Researcher: The target is a BON domain-containing protein from Pirellulales, possibly just one domain, and the binder is a nanobody, numbered sequentially rather than by an antibody scheme.

Target: MNPSMERTGTISSNRVAEAARARLRNHPHPPIQEISCECDTEGRLVLRGRLPSYYLKQLAQTAVARLPGVEQVLNETEVVRRTV

Starting nanobody: QVQLQESGGGLVQAGGSLRLSCAASGNISSIYFMGWYRQAPGKERELVAGIYSIGITLYADSVKGRFTISRDNAKNTVYLQMNSLKPEDTAVYYCAVVRDRYGGYSGDDDYWGQGTQVTVSS

Predicted structure:
């Protein structure tokens, strides 16, 4: 069975992910520049990678969540703190 | 501040064409997206077409193949060529511009035009 990926009234997910990657790459915080971004099979923009704080995790999501054409973000970044 | 000047709306019969334009002026150096949203009566505003400064174009599925967005970078003007218009394209079309503020650190600035009516009669 070949499922149709048609989404009536939706924006192409691959083009949005490309724009999101450009935003992350140019972010002023270097750890955010290393975060990967892809659309999943459900059309969500999925962020992955490691960040040193929850503050930066929130900033990474904010950097892409309001981009034109982005409807849903799944933030799967892992916070890896410097602790004892 | 960014100022937007829209033009090109009007009344057209189904199958016809219109060309919208939107010129941005003012503090335009960090604009990273220009495009159009539309809102029909009783419906939510939806993205129709847009272009990122890095060259990426977006189209709603309902207009793909019929509408073409283009940008004149020297004039900071975006154009929407609307062909094969249908009655369901009837809406107020809003130019939208997004300006980058500190790479997303402080959030982005959104600017909206006053809106232009497009009416497609059957």
């Amino acid at each position: 069975m070949n499922p149709s990926m048609e989404r009536t009234g939706t924006i192409s997910s691959n083009r949005v992910a490309e724009a999101a990657r450009a935003r992350l790459r140019n972010h002023p915080h270097p750890p955010i520049q290393e975060i990967s971004c892809e659309c999943d099979t459900e059309g969500r923009l999925v962020l992955r990678g490691r960040l040193p704080s929850y503050y930066l995790k929130q900033l990474a999501q904010t950097a892409v969540a309001r981009l034109p054409g982005v409807e849903q973000v799944l933030n799967e970044t892992e916070v890896v703190r410097r602790t004892v | 501040q960014v100022q937007l000047q829209e033009s090109g709306g009007g009344l057209v019969q189904a199958g016809g064409s219109l060309r919208l334009s939107c010129a941005a002026s003012g503090n335009i150096s960090s604009i990273y997206f220009m495009g159009w949203y539309r809102q029909a009566p009783g419906k939510e505003r939806e993205l129709v077409a847009g272009i990122y400064s890095i060259g990426i174009t977006l189209y709603a599925d309902s207009v793909k193949g019929r509408f073409t967005i283009s940008r004149d970078n020297a004039k900071n003007t975006v154009y929407l060529q609307m062909n094969s218009l249908k009655p369901e394209d009837t809406a107020v079309y809003y130019c939208a511009v997004v300006r980058d503020r500190y790479g997303g650190y402080s959030g982005d600035d959104d600017y909206w035009g006053q809106g232009t009516q497009v009416t497609v009669s059957s």

Where is the site?

Modeller: It spans a target helix bearing R15, A19 and R23, and loops around I11 and P68. All structures and binding outcomes here are predicted, not measured.

Researcher: What about mutating the nanobody's F to H at position 33 in CDR1, with Y to L at 52 and T to P at 57 in CDR2?

Modeller: F33 rests on target P68, Y52 contacts target A19 and P68 and hydrogen-bonds to the latter's backbone, and T57 grazes target R15. This candidate is predicted to bind far worse. It has no reliable placement, possibly because both aromatic contacts around the proline change.

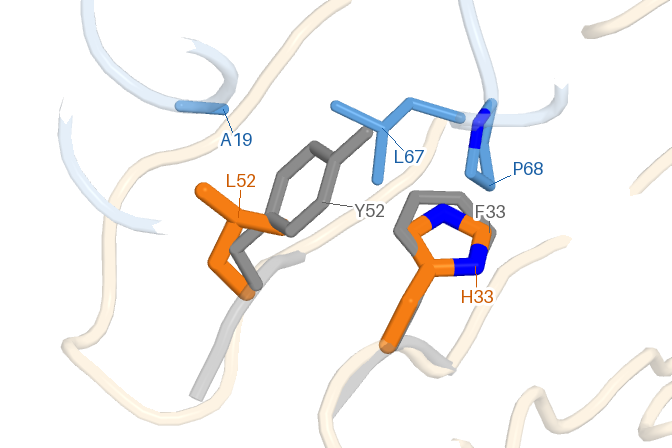
Y to L at 52 and F to H at 33, overlaid on the earlier pose by target A19, L67 and P68, with old side chains gray, new orange and target residues blue. Throughout, dashed lines are the polar contacts of just the one model drawn; the discussion ignores those that don't recur across predictions.

Researcher: And T to A at 57, with Y to F at 102 and G to V at 103 in CDR3?

Modeller: T57 brushes target R15, G103 brushes target R23 and P28, and Y102 has no steady partner. The mutations are predicted to be tolerated, without gain, so the start is kept. The pose shifts: F102 meets target R23, H27 and P28, framework L47 reaches target P68, and V103 lacks steady contact. Gains and losses may cancel.

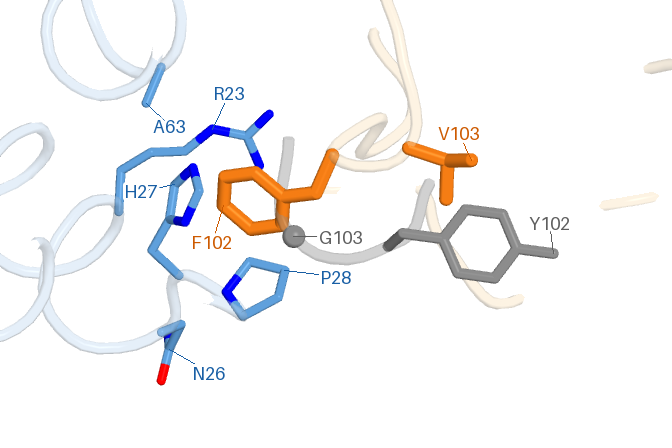
Y to F at 102 and G to V at 103, near target R23, H27 and P28.

Researcher: F to L at 33, with Y to F at 59 in CDR2?

Modeller: F33 lies against target P68, while Y59 skims target T10, I11 and S12. The calculation disfavors the pair. No dependable pose emerges; leucine may cover proline less well than a flat ring does.

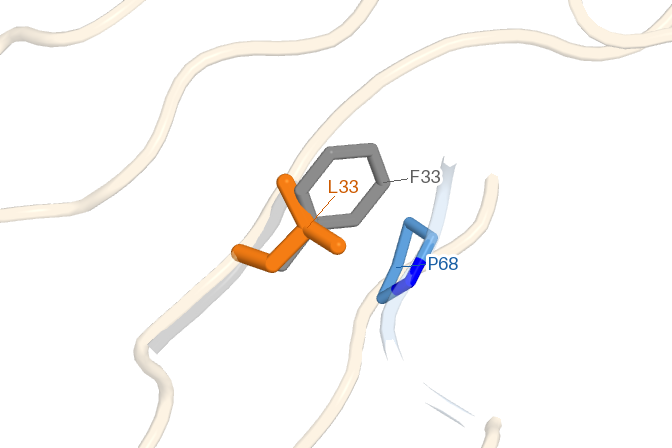
F to L at 33, overlaid on the earlier pose by target P68.

Researcher: Y to L at 32 in CDR1, Y to N at 52 and G to R at 103?

Modeller: Y32 contacts target R23 and L67, Y52 holds target A19 and P68, and G103 makes only glancing contact. The combination is predicted to be highly damaging. Its placement is uncertain, perhaps from losing two packing rings.

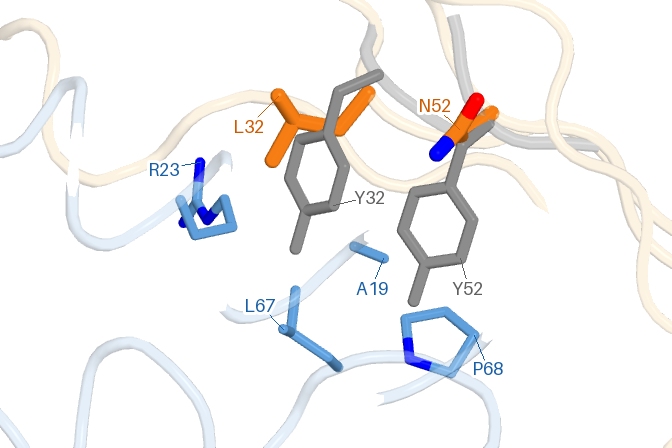
Y to N at 52 and Y to L at 32, overlaid near target A19, R23, L67 and P68.

Researcher: Y to L at 52, with Y to Q at 105 in CDR3?

Modeller: Y52 hydrogen-bonds to target P68; Y105 only grazes target L59. This is computed to be very unfavorable. No convincing pose forms, and leucine's lack of a hydrogen-bonding side chain may contribute.

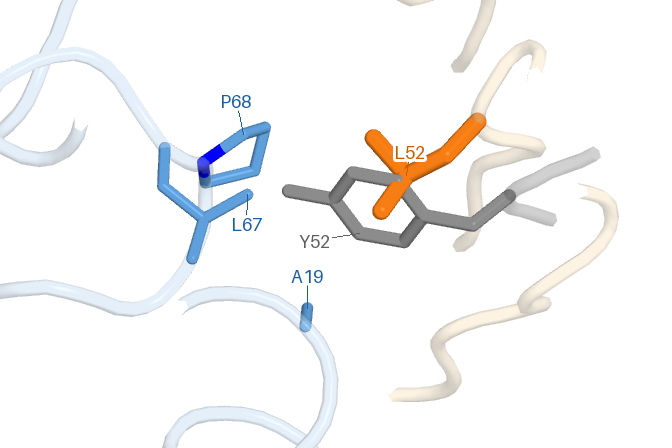
Y to L at 52, beside target A19, L67 and P68.

Researcher: L to F at 58 in CDR2, with Y to V at 102?

Modeller: L58 nestles against target I11, R15 and V16, whereas Y102 lacks stable contact. The pair is predicted to destabilize the complex greatly. The pose is unresolved, but phenylalanine may fit leucine's niche poorly.

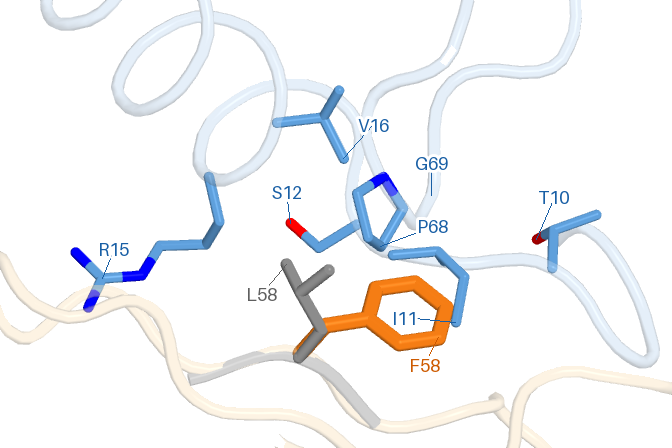
L to F at 58, overlaid near target I11, R15 and V16.

Researcher: Y to L at 52, with G to P at 103?

Modeller: Y52 sits on target A19 and P68; G103 skims target R23 and P28. The calculation strongly disfavors this candidate. Again no reliable pose appears, casting suspicion on the recurring leucine mutation.

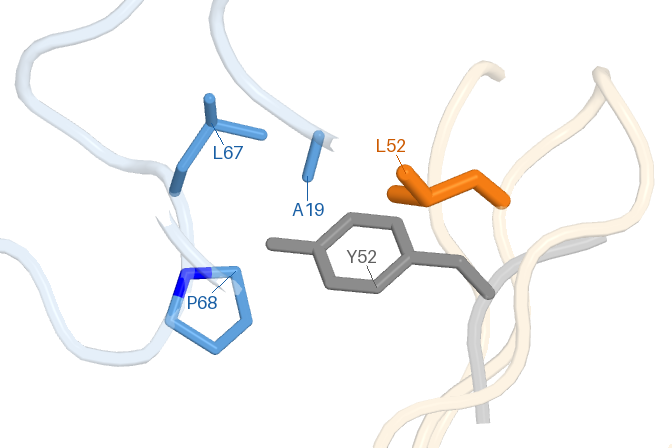
Y to L at 52, with target A19, L67 and P68.

Researcher: G to D at 104 and Y to M at 105, both in CDR3?

Modeller: G104 lightly touches target R23 and T62, and Y105 brushes target L59. This candidate is predicted to bind better and becomes the best design so far. The pose shifts, with M105 packing against target R23, N26 and H27, and D104 grazing target H27 and P28. The added packing probably helps, though neither mutation is isolated.

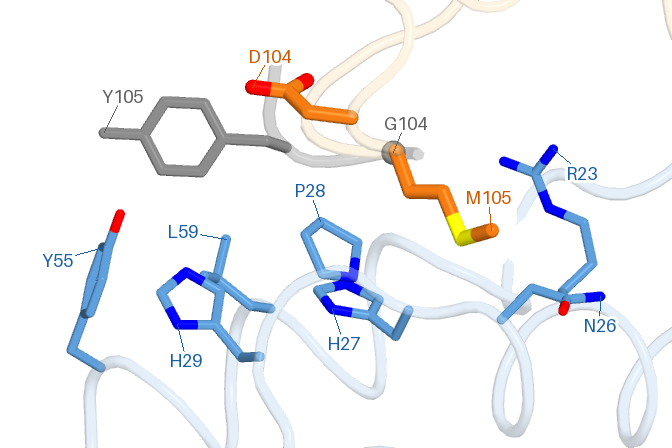
Y to M at 105 and G to D at 104, near target R23, N26, H27 and P28.

Researcher: From there, F to I at 33 and M to D at 105?

Modeller: F33 covers target P68, and M105 meets target R23, N26 and H27. Predicted binding is far worse. There is no trustworthy pose; short, charged aspartate may replace methionine's packing poorly, and the ring at 33 is also gone.

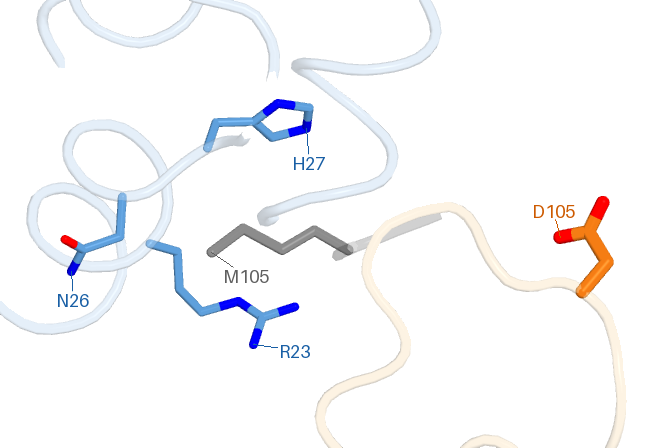
M to D at 105, overlaid near target R23, N26 and H27.

Researcher: Y to F at 52, G to P at 103 and D to G at 104?

Modeller: Y52 bonds to target P68's backbone, G103 now has no steady contact, and D104 skims target H27 and P28. The set is computed to be highly unfavorable. F52 keeps the packing but loses the hydrogen bond, P103 and G104 touch only lightly, and M105 loses its packing. The missing hydroxyl, a reshaped CDR3 or both could be responsible.

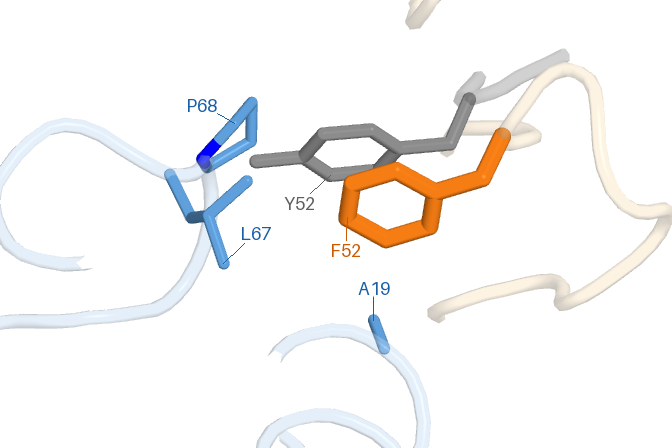
Y to F at 52, beside target A19, L67 and P68.

Researcher: Y to H at 32, with I to V at 56 in CDR2?

Modeller: Y32 leans on target R23 and L67, and I56 on target R15, E18 and A19. These mutations are predicted to be very damaging. In a shifted pose, H32 hydrogen-bonds to target R23 without tyrosine's packing, V56 misses target A19, and M105 loses its packing. Binder I54 gains target A22, and binder Y102 gains target H27 and P28, apparently too little to compensate.

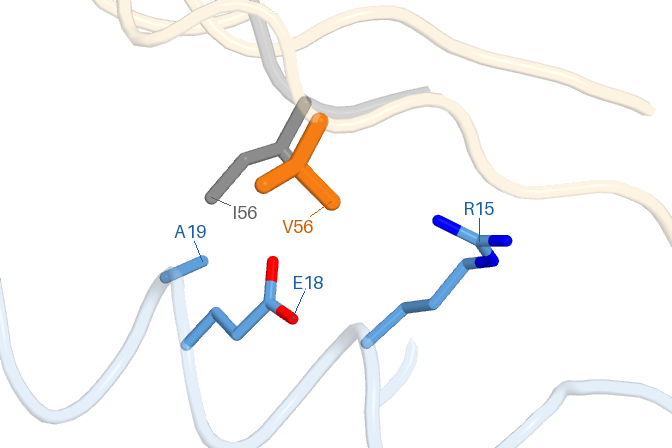
I to V at 56, beside target R15, E18 and A19.

Researcher: Y to K at 32 and F to V at 33?

Modeller: Together these rings cover target R23, L67 and P68. Their replacement is strongly disfavored by the calculation. No clear pose results; lysine may repel the arginine while valine offers less surface.

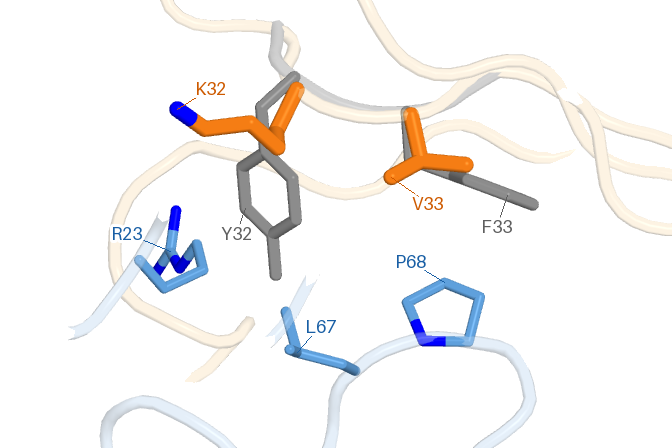
Y to K at 32 and F to V at 33, overlaid near target R23, L67 and P68.

Researcher: Y to D at 32, F to L at 33 and, in CDR3, D to R at 108?

Modeller: The rings cover that same patch, and D108 forms a salt bridge with target R23. This is predicted to destabilize the complex severely. Placement is unreliable, plausibly because packing is lost and charge attraction becomes repulsion.

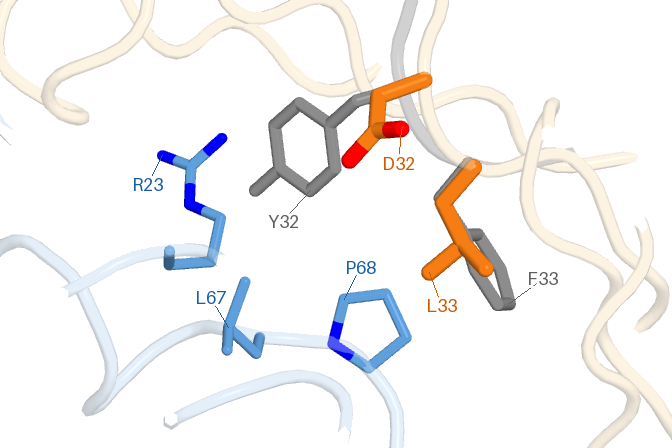
Y to D at 32 and F to L at 33, overlaid near target R23, L67 and P68.

Researcher: T to M at 57, M to Y at 105 and, also in CDR3, D to T at 110?

Modeller: T57 grazes target R15, M105 contacts target R23, N26 and H27, and D110 forms a salt bridge with target R66. The set is predicted to be advantageous and becomes the best design so far. Y105 keeps methionine's partners and adds target P28 and A63, while binder Y32 gains a hydrogen bond to target R23. M57 still only grazes, and T110 has no steady contact. The ring's broader packing may outweigh the lost bridge, but the mutations' effects cannot be separated.

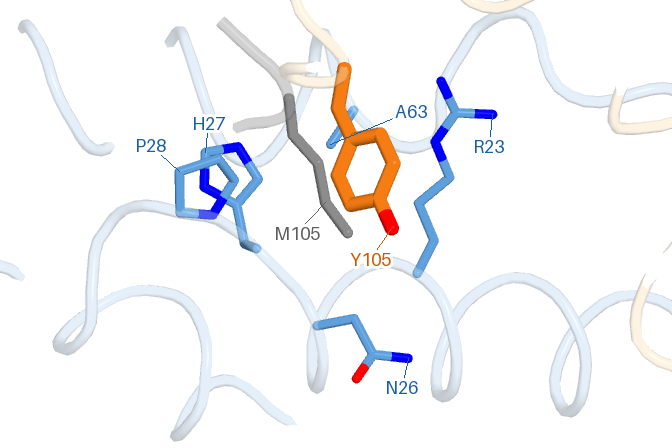
M to Y at 105, among target R23, N26, H27, P28 and A63.

Researcher: On that design, Y to R at 52 and L to I at 58?

Modeller: Y52 engages target A19 and P68; L58 engages target I11, R15 and V16. The candidate is predicted to bind much worse. No pose is dependable, and arginine may be ill suited to this largely nonpolar patch.

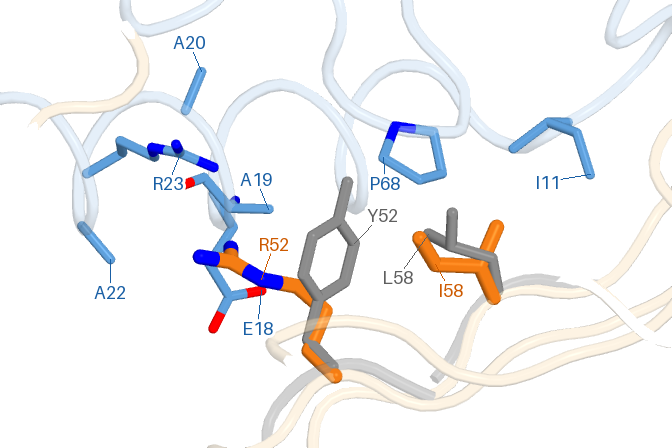
Y to R at 52 and L to I at 58, overlaid near target I11, A19 and P68.

Researcher: F to L at 33 and L to V at 58?

Modeller: F33 meets target P68, and L58 meets target I11, R15 and V16. The pair is computed to be strongly unfavorable. Its placement is uncertain; the smaller side chains may leave gaps.

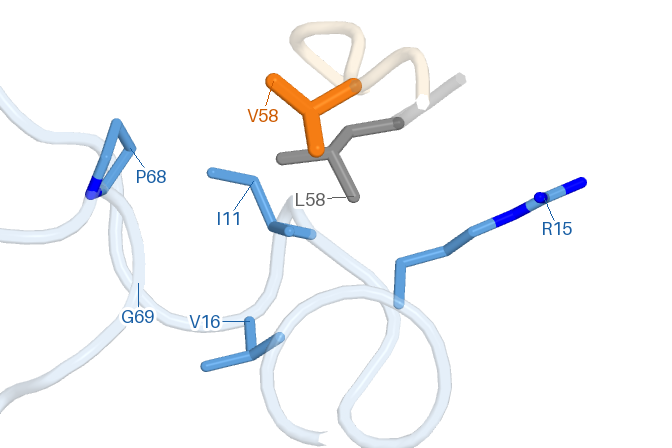
L to V at 58, near target I11, R15 and V16.

Researcher: Which design is best overall?

Modeller: The one with T to M at 57, G to D at 104 and D to T at 110. Position 105 is tyrosine again, now well packed. It is predicted to bind far better than the start, with moderate confidence in the interface.

Final nanobody: QVQLQESGGGLVQAGGSLRLSCAASGNISSIYFMGWYRQAPGKERELVAGIYSIGIMLYADSVKGRFTISRDNAKNTVYLQMNSLKPEDTAVYYCAVVRDRYGDYSGDDTYWGQGTQVTVSS

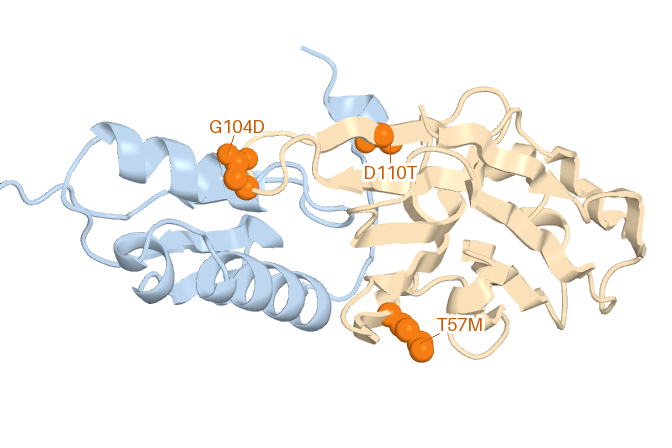
The final complex, with target pale blue, binder pale orange and side chains differing from the start as orange spheres.

Researcher: What does this target want from a binder?

Modeller: The predictions favor aromatic binder residues: Y32 against target R23 and L67, F33 on target P68, Y52 hydrogen-bonding to that proline's backbone, and Y105 against target R23 and N26 through P28. They also favor keeping the binder's aliphatic I56 and L58 along the helix, and acidic D108 opposite target R23. They disfavor candidates that replace the rings at 32, 33 or 52, reshape 56 or 58, put aspartate at 105 or reverse the charge at 108. Because mutations always come in groups, each single-position preference remains an inference.